Q: One leucine on the target, an anti-sigma factor antagonist from Desulfovibrio, is surrounded by greasy side chains from a three-helix, 75-residue minibinder. Here are the sequences.

Target: MGTLTITRQATALIVQLYGELTLQTAPDFRKDIESAVNDNQTEYLVLDLSKVSFIDSSGIGMLVALKTQMTNRSISVFLLNPSEQARTTLQLVQLTSFFHILTGEDAMLTILPE

Starting binder: GPYEELYRQWEERGAAAAFDRMLPLIKEFRRIVEEIEESGDPDDEELFDRLYEVTGKLDKLAREIAAEEAAAEEQ

Backbone model:
Amino acid sequence: MGTLTITRQATALIVQLYGELTLQTAPDFRKDIESAVNDNQTEYLVLDLSKVSFIDSSGIGMLVALKTQMTNRSISVFLLNPSEQARTTLQLVQLTSFFHILTGEDAMLTILPE
Amino acid sequence: GPYEELYRQWEERGAAAAFDRMLPLIKEFRRIVEEIEESGDPDDEELFDRLYEVTGKLDKLAREIAAEEAAAEEQ
């Protein structure tokens, strides 16, 4: 029983996180996401943040580490549907443009093949 | 500058002084992220130790500001 759910569609790995993303929880999230990323033709890692109830700047630090790791593996990282609180925190640390952020009802259409 | 829209948002909430307290840490956080991006090393212990030191300070300061705002509302 984990703090995330995983869906794979084509070369996209979609990981829905839930709960809080903080200094205390970030190592477990990173470990579980790393385990889920196989060399099974993953080109896109989509982090669905719609169920993340709270994220602080330490949690964003983990996302920076993860993005750096995935870039080294040629995997593009997307943040999907961050909450208003998460967007506010990203704005606070001035990293809104550092991430590829997708919002709205049609957000996944830009990634998933039809 | 790149911080003017963020400052405006805080000012609209009556929190410009709180933003001024956080700004040095925000600038340091961004500089460290730029260094991490240039290095491309997700396991650079020195850079990430510095990053998490800054985020710890930012997260603590955010909690202090929230507590100060709560106390002010009771007066």

What kind of evidence describes this pair?

A: All structures and binding effects here are model predictions, and experiments might disagree. That leucine is the target's Leu92. Each round edits the binder and is compared with the working design, the best so far.

Q: Is Phe29Arg/Arg30Gln predicted to benefit binding?

A: No, it is highly detrimental, and no reliable pose emerges. In helix 2, Phe29 lies against target Val93 and Leu95, and Arg30 against target Gln94. Putting a charge on that hydrophobic patch is a plausible cause.

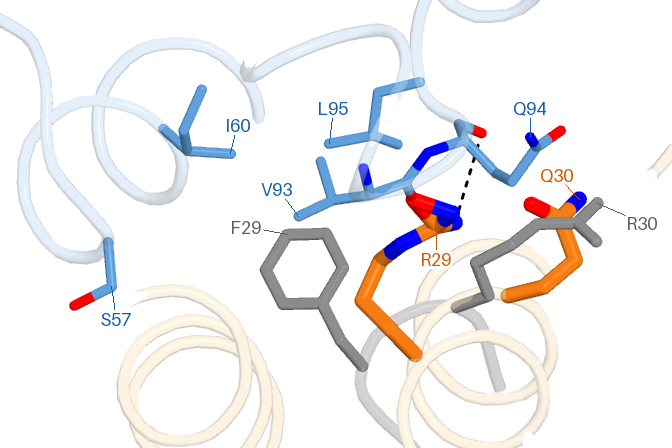
Phe29Arg/Arg30Gln near target Val93, Gln94 and Leu95, with old side chains gray, new ones orange and target residues blue. The close-ups each come from a single predicted structure, whose polar contacts are dashed; some don't hold up in repeat predictions, and the text doesn't count them.

Q: Does Gly56Pro/Asp59His weaken the modelled interaction?

A: Yes. In helix 3, Asp59 hydrogen-bonds to the backbone and side chains of target Ser57 and Ser58; histidine instead rests on target Thr89 and Leu92. Pro56 reaches target Ser57, but proline may strain the helix.

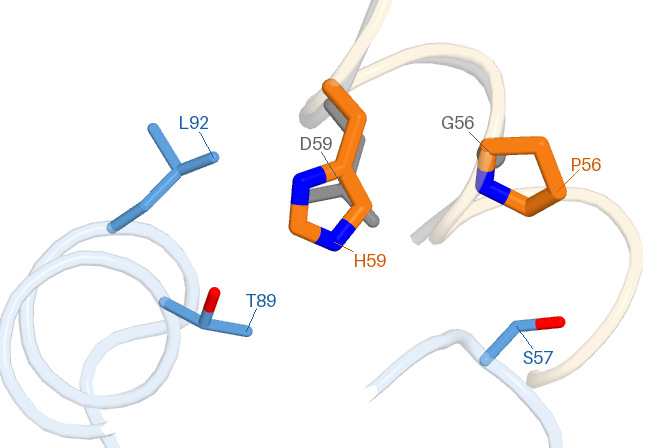
Gly56Pro/Asp59His near target Ser57, Thr89 and Leu92, with the old binder overlaid on the new pose.

Q: Is predicted binding lower or higher after Leu6Thr/Thr55Ala?

A: Higher, and this becomes the working design. In helix 1, Thr6 keeps leucine's contact with target Leu92 and adds a hydrogen bond to target Gln94. Ala55 loses threonine's hydrogen bonds but still fits against target Ser57 and Ser58, while binder Phe29 reaches target Ile60. Either edit could be responsible.

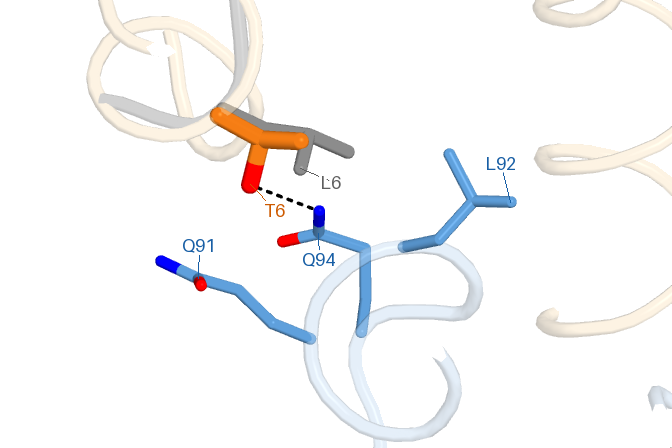
Leu6Thr beside target Gln91, Leu92 and Gln94.

Q: Does Glu37Gln/Pro42Leu gain or lose computed affinity?

A: It loses affinity. Gln37 touches target Phe98 as glutamate does. In the loop after helix 2, Leu42 trades proline's contact with target Thr68 for Asn72. Losing a rigid proline or an acidic group may matter.

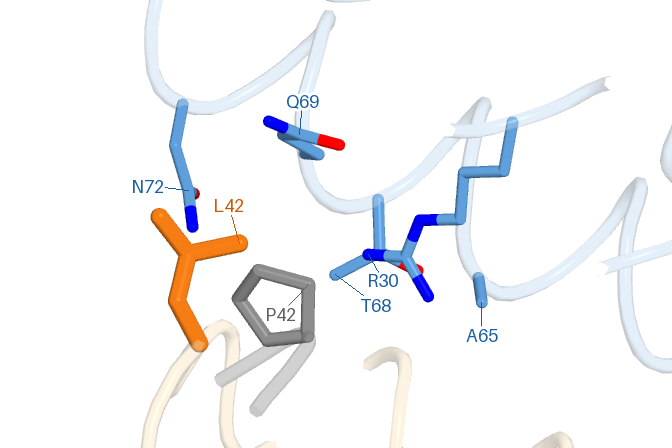
Pro42Leu near target Thr68, Gln69 and Asn72.

Q: Is Phe48Lys/Asp59Ser a predicted upgrade or downgrade?

A: A large downgrade. Phe48, in helix 3, covers target Ala65, whereas lysine finds no lasting contact. Ser59 retains only a hydrogen bond to target Ser57, so both ends of the helix lose contacts.

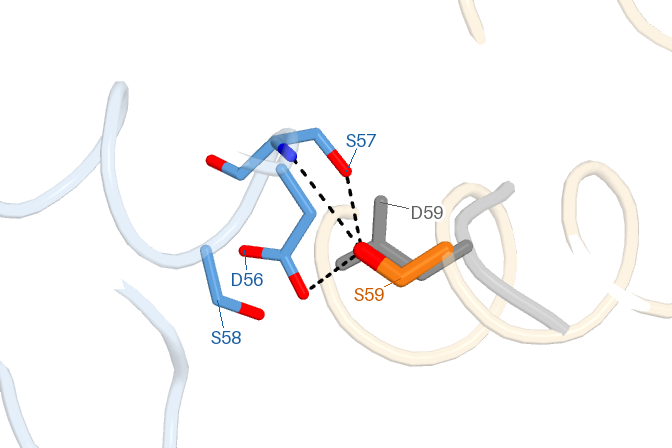
Asp59Ser beside target Asp56, Ser57 and Ser58.

Q: Is Phe48Leu/Leu51Ala expected to help engage the target?

A: No, it is expected to hurt badly. Leu48 still meets target Ala65, but Ala51 cannot reach target Gly61 as leucine does. Glycine and alanine offer little bulk, so the binder probably has to supply it.

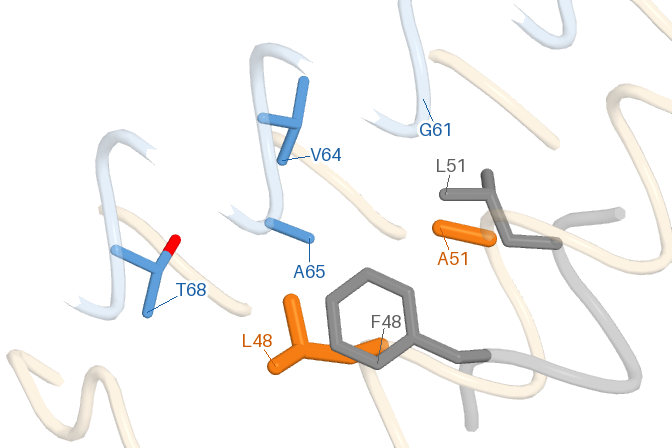
Phe48Leu/Leu51Ala facing target Gly61, Val64, Ala65 and Thr68.

Q: Does Ile36Val/Gly40Tyr weaken the predicted interaction?

A: No, it is essentially unaffected, and the working design stays. Val36 keeps isoleucine's contact with target Val64 and adds Thr68. In the loop, Tyr40 replaces glycine's backbone hydrogen bond to target Asn72 with packing against Lys67, Thr68, Thr71 and Phe98. More contact need not mean an improvement.

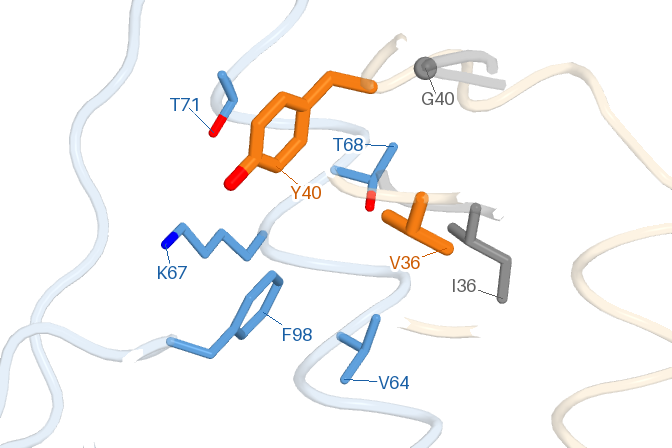
Ile36Val/Gly40Tyr near target Val64, Lys67, Thr68 and Phe98.

Q: Is modelled binding lower or higher with Ile26Val/Asp59His?

A: Much lower. In helix 2, Val26 keeps isoleucine's contact with target Leu92 and adds Val93. His59 only grazes target Asp56, and the lost hydrogen bonds to the target's serines look the likelier cost.

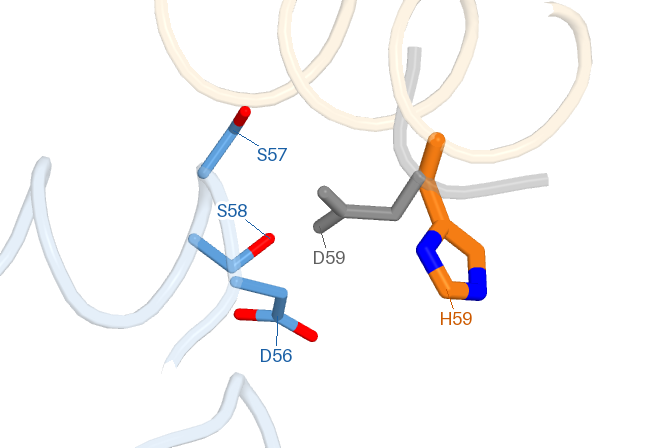
Asp59His beside target Asp56, Ser57 and Ser58.

Q: Does Glu5Ile/Asp59Leu gain or lose predicted affinity?

A: It loses affinity. Glu5 hardly reaches target Gln91, and isoleucine makes no stable contact. Leu59 swaps hydrogen bonds for packing against target Leu92 and Val93. The pose shifts, and binder Tyr3 and Thr6 let go of target Gln94. Removing the like-charge pairing with target Asp56 apparently does not compensate.

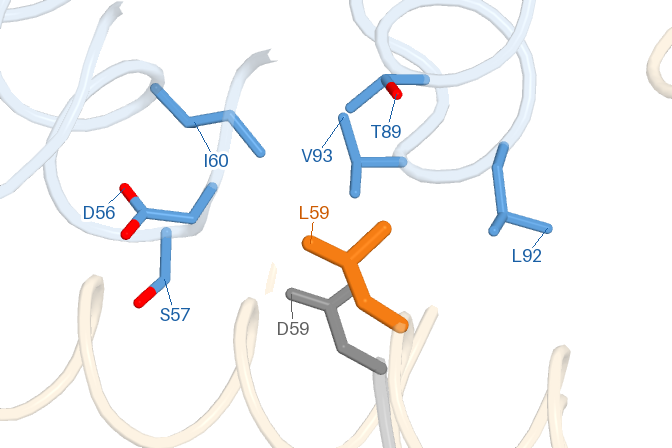
Asp59Leu near target Asp56, Ser57, Leu92 and Val93, with the old binder overlaid on the new pose.

Q: Is Glu37Asp/Asp59Ser a computed upgrade or downgrade?

A: A downgrade. The shorter Asp37 still touches target Phe98, but Ser59 merely brushes target Asp56 and Ser57. Aspartate's carboxylate can accept hydrogen bonds from several backbone and hydroxyl groups at once, which serine seems unable to match.

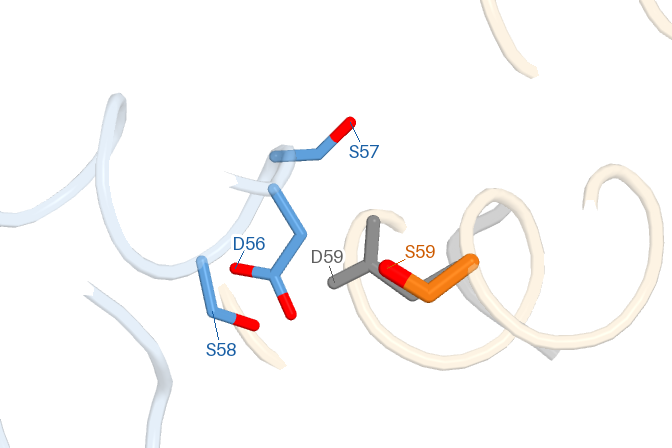
Asp59Ser near target Asp56, Ser57 and Ser58.

Q: Do the predictions make Ile26His/Phe48Tyr beneficial?

A: No, detrimental. His26 stays against target Leu92 and adds a hydrogen bond to its backbone, and Tyr48 still covers target Ala65. The contacts explain little, though burying polar groups at hydrophobic spots may be costly.

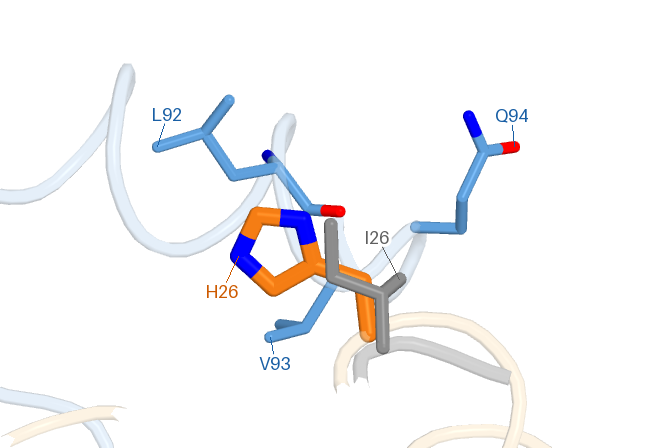
Ile26His beside target Leu92, Val93 and Gln94.

Q: Is Tyr3Glu/Val33Ala predicted to weaken the interaction?

A: Yes, greatly. Glu3 loses tyrosine's packing against target Gln94, and binder Thr6 loses both its partners. In helix 2, Val33 touches target Val64, Leu95 and Phe98, while alanine keeps only Leu95. A new salt bridge from binder Glu37 to target Lys67 does not rescue it.

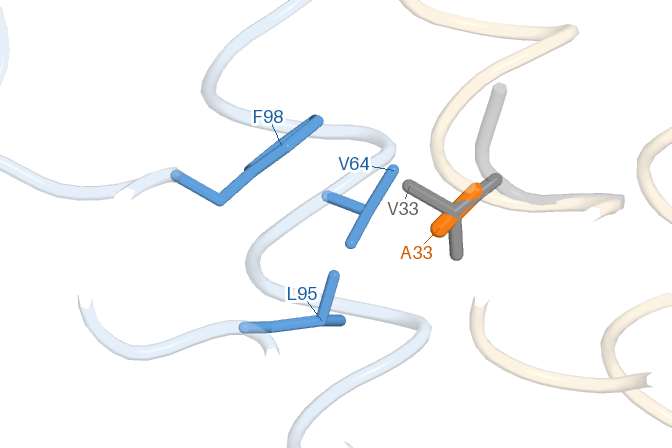
Val33Ala facing target Val64, Leu95 and Phe98.

Q: Is computed binding lower or higher after Phe19Val/Leu58Tyr?

A: Far lower. Tyr58 presses on target Ser57 and Val93, which leucine only skims. But Val19 loses phenylalanine's contact with target Leu92, as do binder Thr6 and Ile26. Uncovering that leucine probably outweighs the added packing.

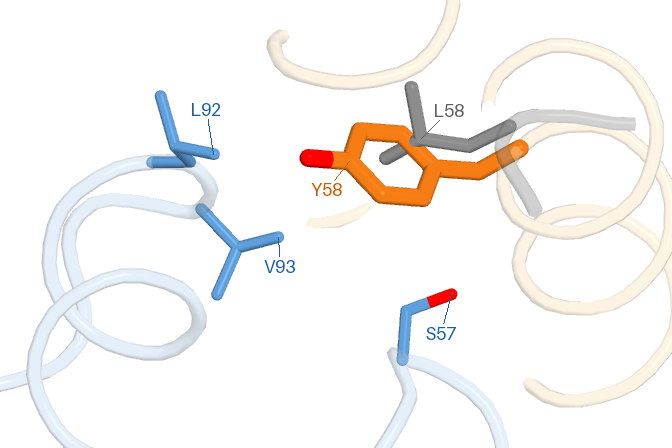
Leu58Tyr near target Ser57, Leu92 and Val93.

Q: Does Tyr7Arg/Val33Ala gain or lose modelled affinity?

A: It gains affinity and becomes the working design. Neither residue at position 7 holds a target contact. Ala33 touches target Leu95 and Phe98, binder Glu34 joins it on Phe98, and the salt bridge from Glu37 to target Lys67 appears again. Alanine may let the helix settle closer, though Arg7 could act indirectly. The earlier loss with Val33Ala now points toward Tyr3Glu.

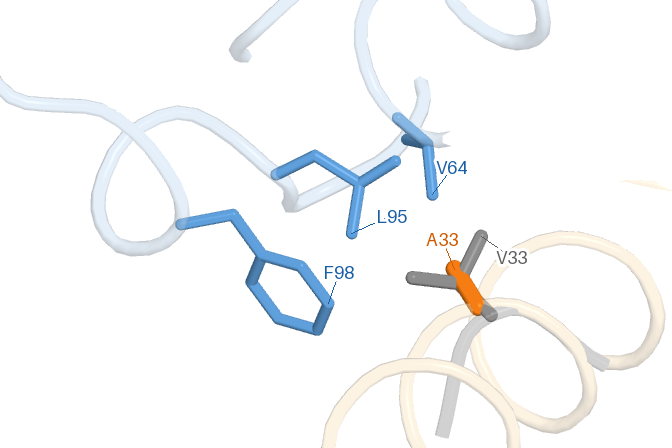
Val33Ala beside target Val64, Leu95 and Phe98.

Q: Is Tyr3Arg/Thr6Ile an upgrade or a downgrade in the predictions?

A: A steep downgrade. Tyr3 and Thr6 hold target Gln94, and Thr6 also touches Leu92; neither replacement keeps a contact. Arginine lacks the aromatic ring and isoleucine the hydroxyl, which may loosen helix 1.

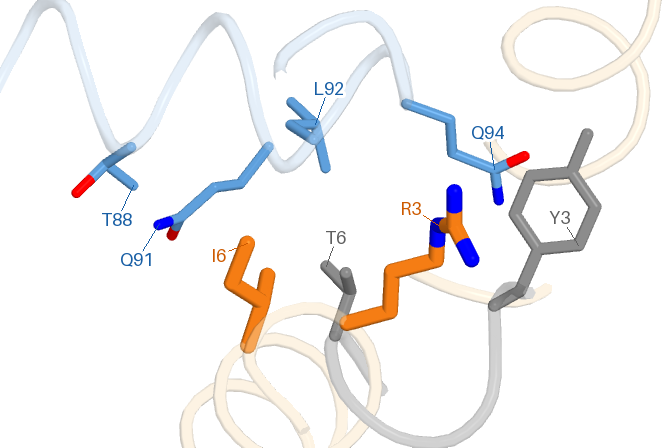
Tyr3Arg/Thr6Ile near target Gln91, Leu92 and Gln94.

Q: Is Phe29Thr/Glu37Met predicted to be beneficial?

A: No, it is strongly detrimental. Phe29 spans target Ile60, Val93 and Leu95, while the smaller threonine reaches only Val93, probably leaving a gap. Met37 adds contact with target Val64 but cannot form the salt bridge to Lys67.

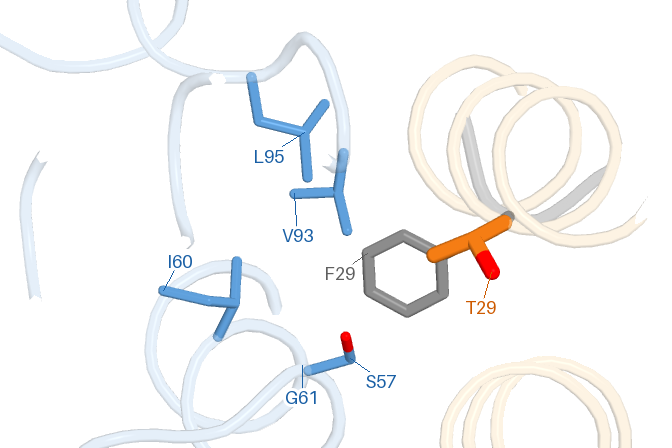
Phe29Thr facing target Ile60, Val93 and Leu95.

Q: Does Ile26Leu/Ala62Gln weaken the computed interaction?

A: No, it tightens, and this becomes the working design. Leu26 meets target Leu92 and Val93, as isoleucine now does. Gln62, in helix 3, grazes target Ser57 and Leu92, which alanine misses, and binder Pro2 gains a backbone hydrogen bond to target Gln94. These small changes do not reveal which edit helps.

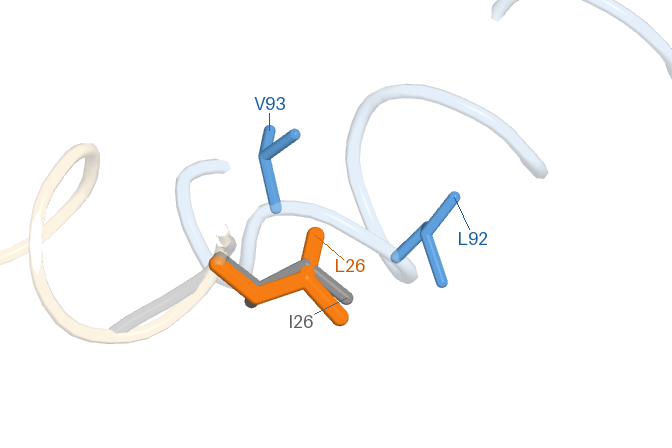
Ile26Leu beside target Leu92 and Val93.

Q: Is predicted binding lower or higher after Tyr3Lys/Thr6Ser?

A: Much lower. Both positions lose their hold on target Gln94, as does binder Pro2, and Ser6 also misses target Leu92. Serine keeps a hydroxyl, so the tyrosine ring, threonine's methyl group or both seem to matter.

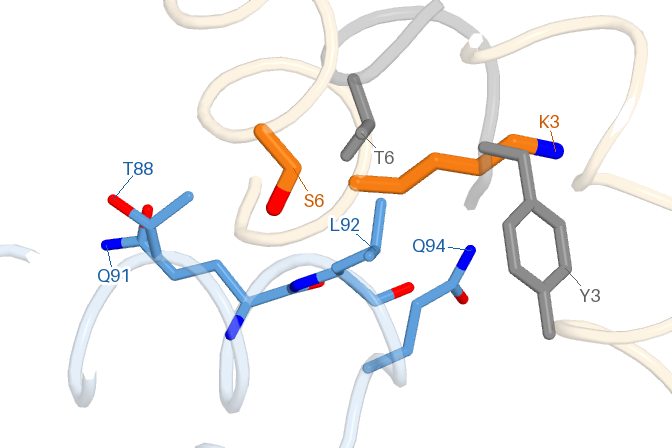
Tyr3Lys/Thr6Ser near target Gln91, Leu92 and Gln94.

Q: Which design comes out best?

A: The one carrying Leu6Thr/Tyr7Arg/Ile26Leu/Val33Ala/Thr55Ala/Ala62Gln. It is predicted to bind far better than the starting binder, and its interface is modelled with confidence.

Final binder: GPYEETRRQWEERGAAAAFDRMLPLLKEFRRIAEEIEESGDPDDEELFDRLYEVAGKLDKLQREIAAEEAAAEEQ

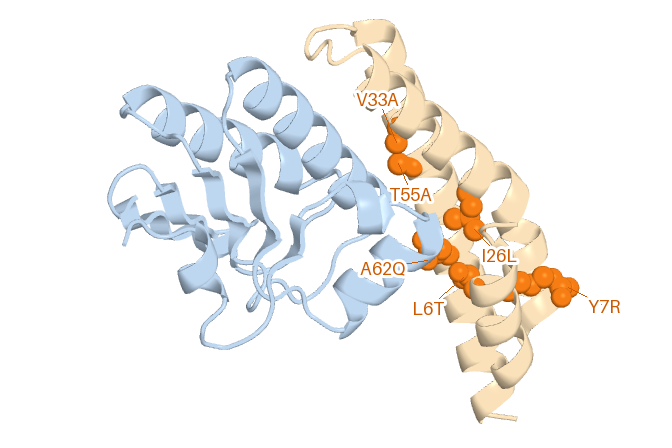
The final complex, with the target pale blue, the binder pale orange and side chains that differ from the start as orange spheres.

Q: What does this target want from a binder?

A: The predictions favor hydrophobic cover with a few well-placed polar groups, though paired edits leave individual contributions uncertain. Binder Trp10, Phe19 and Leu26 enclose target Leu92, and Phe29 spans target Ile60, Val93 and Leu95. Bulky, nonpolar Phe48 and Leu51 cover the target helix around Gly61 and Ala65, while alanine suffices at binder positions 33 and 55.

At the edges, they favor aromatic Tyr3 and hydrogen-bonding Thr6 against target Gln94, acidic Glu37 opposite target Lys67, and Asp59 bonded to target Ser57 and Ser58 despite the nearby negative charge. They argue against replacing Asp59, putting a charge at binder position 3, 29 or 48, or shrinking the large side chains at 19, 29, 48 and 51.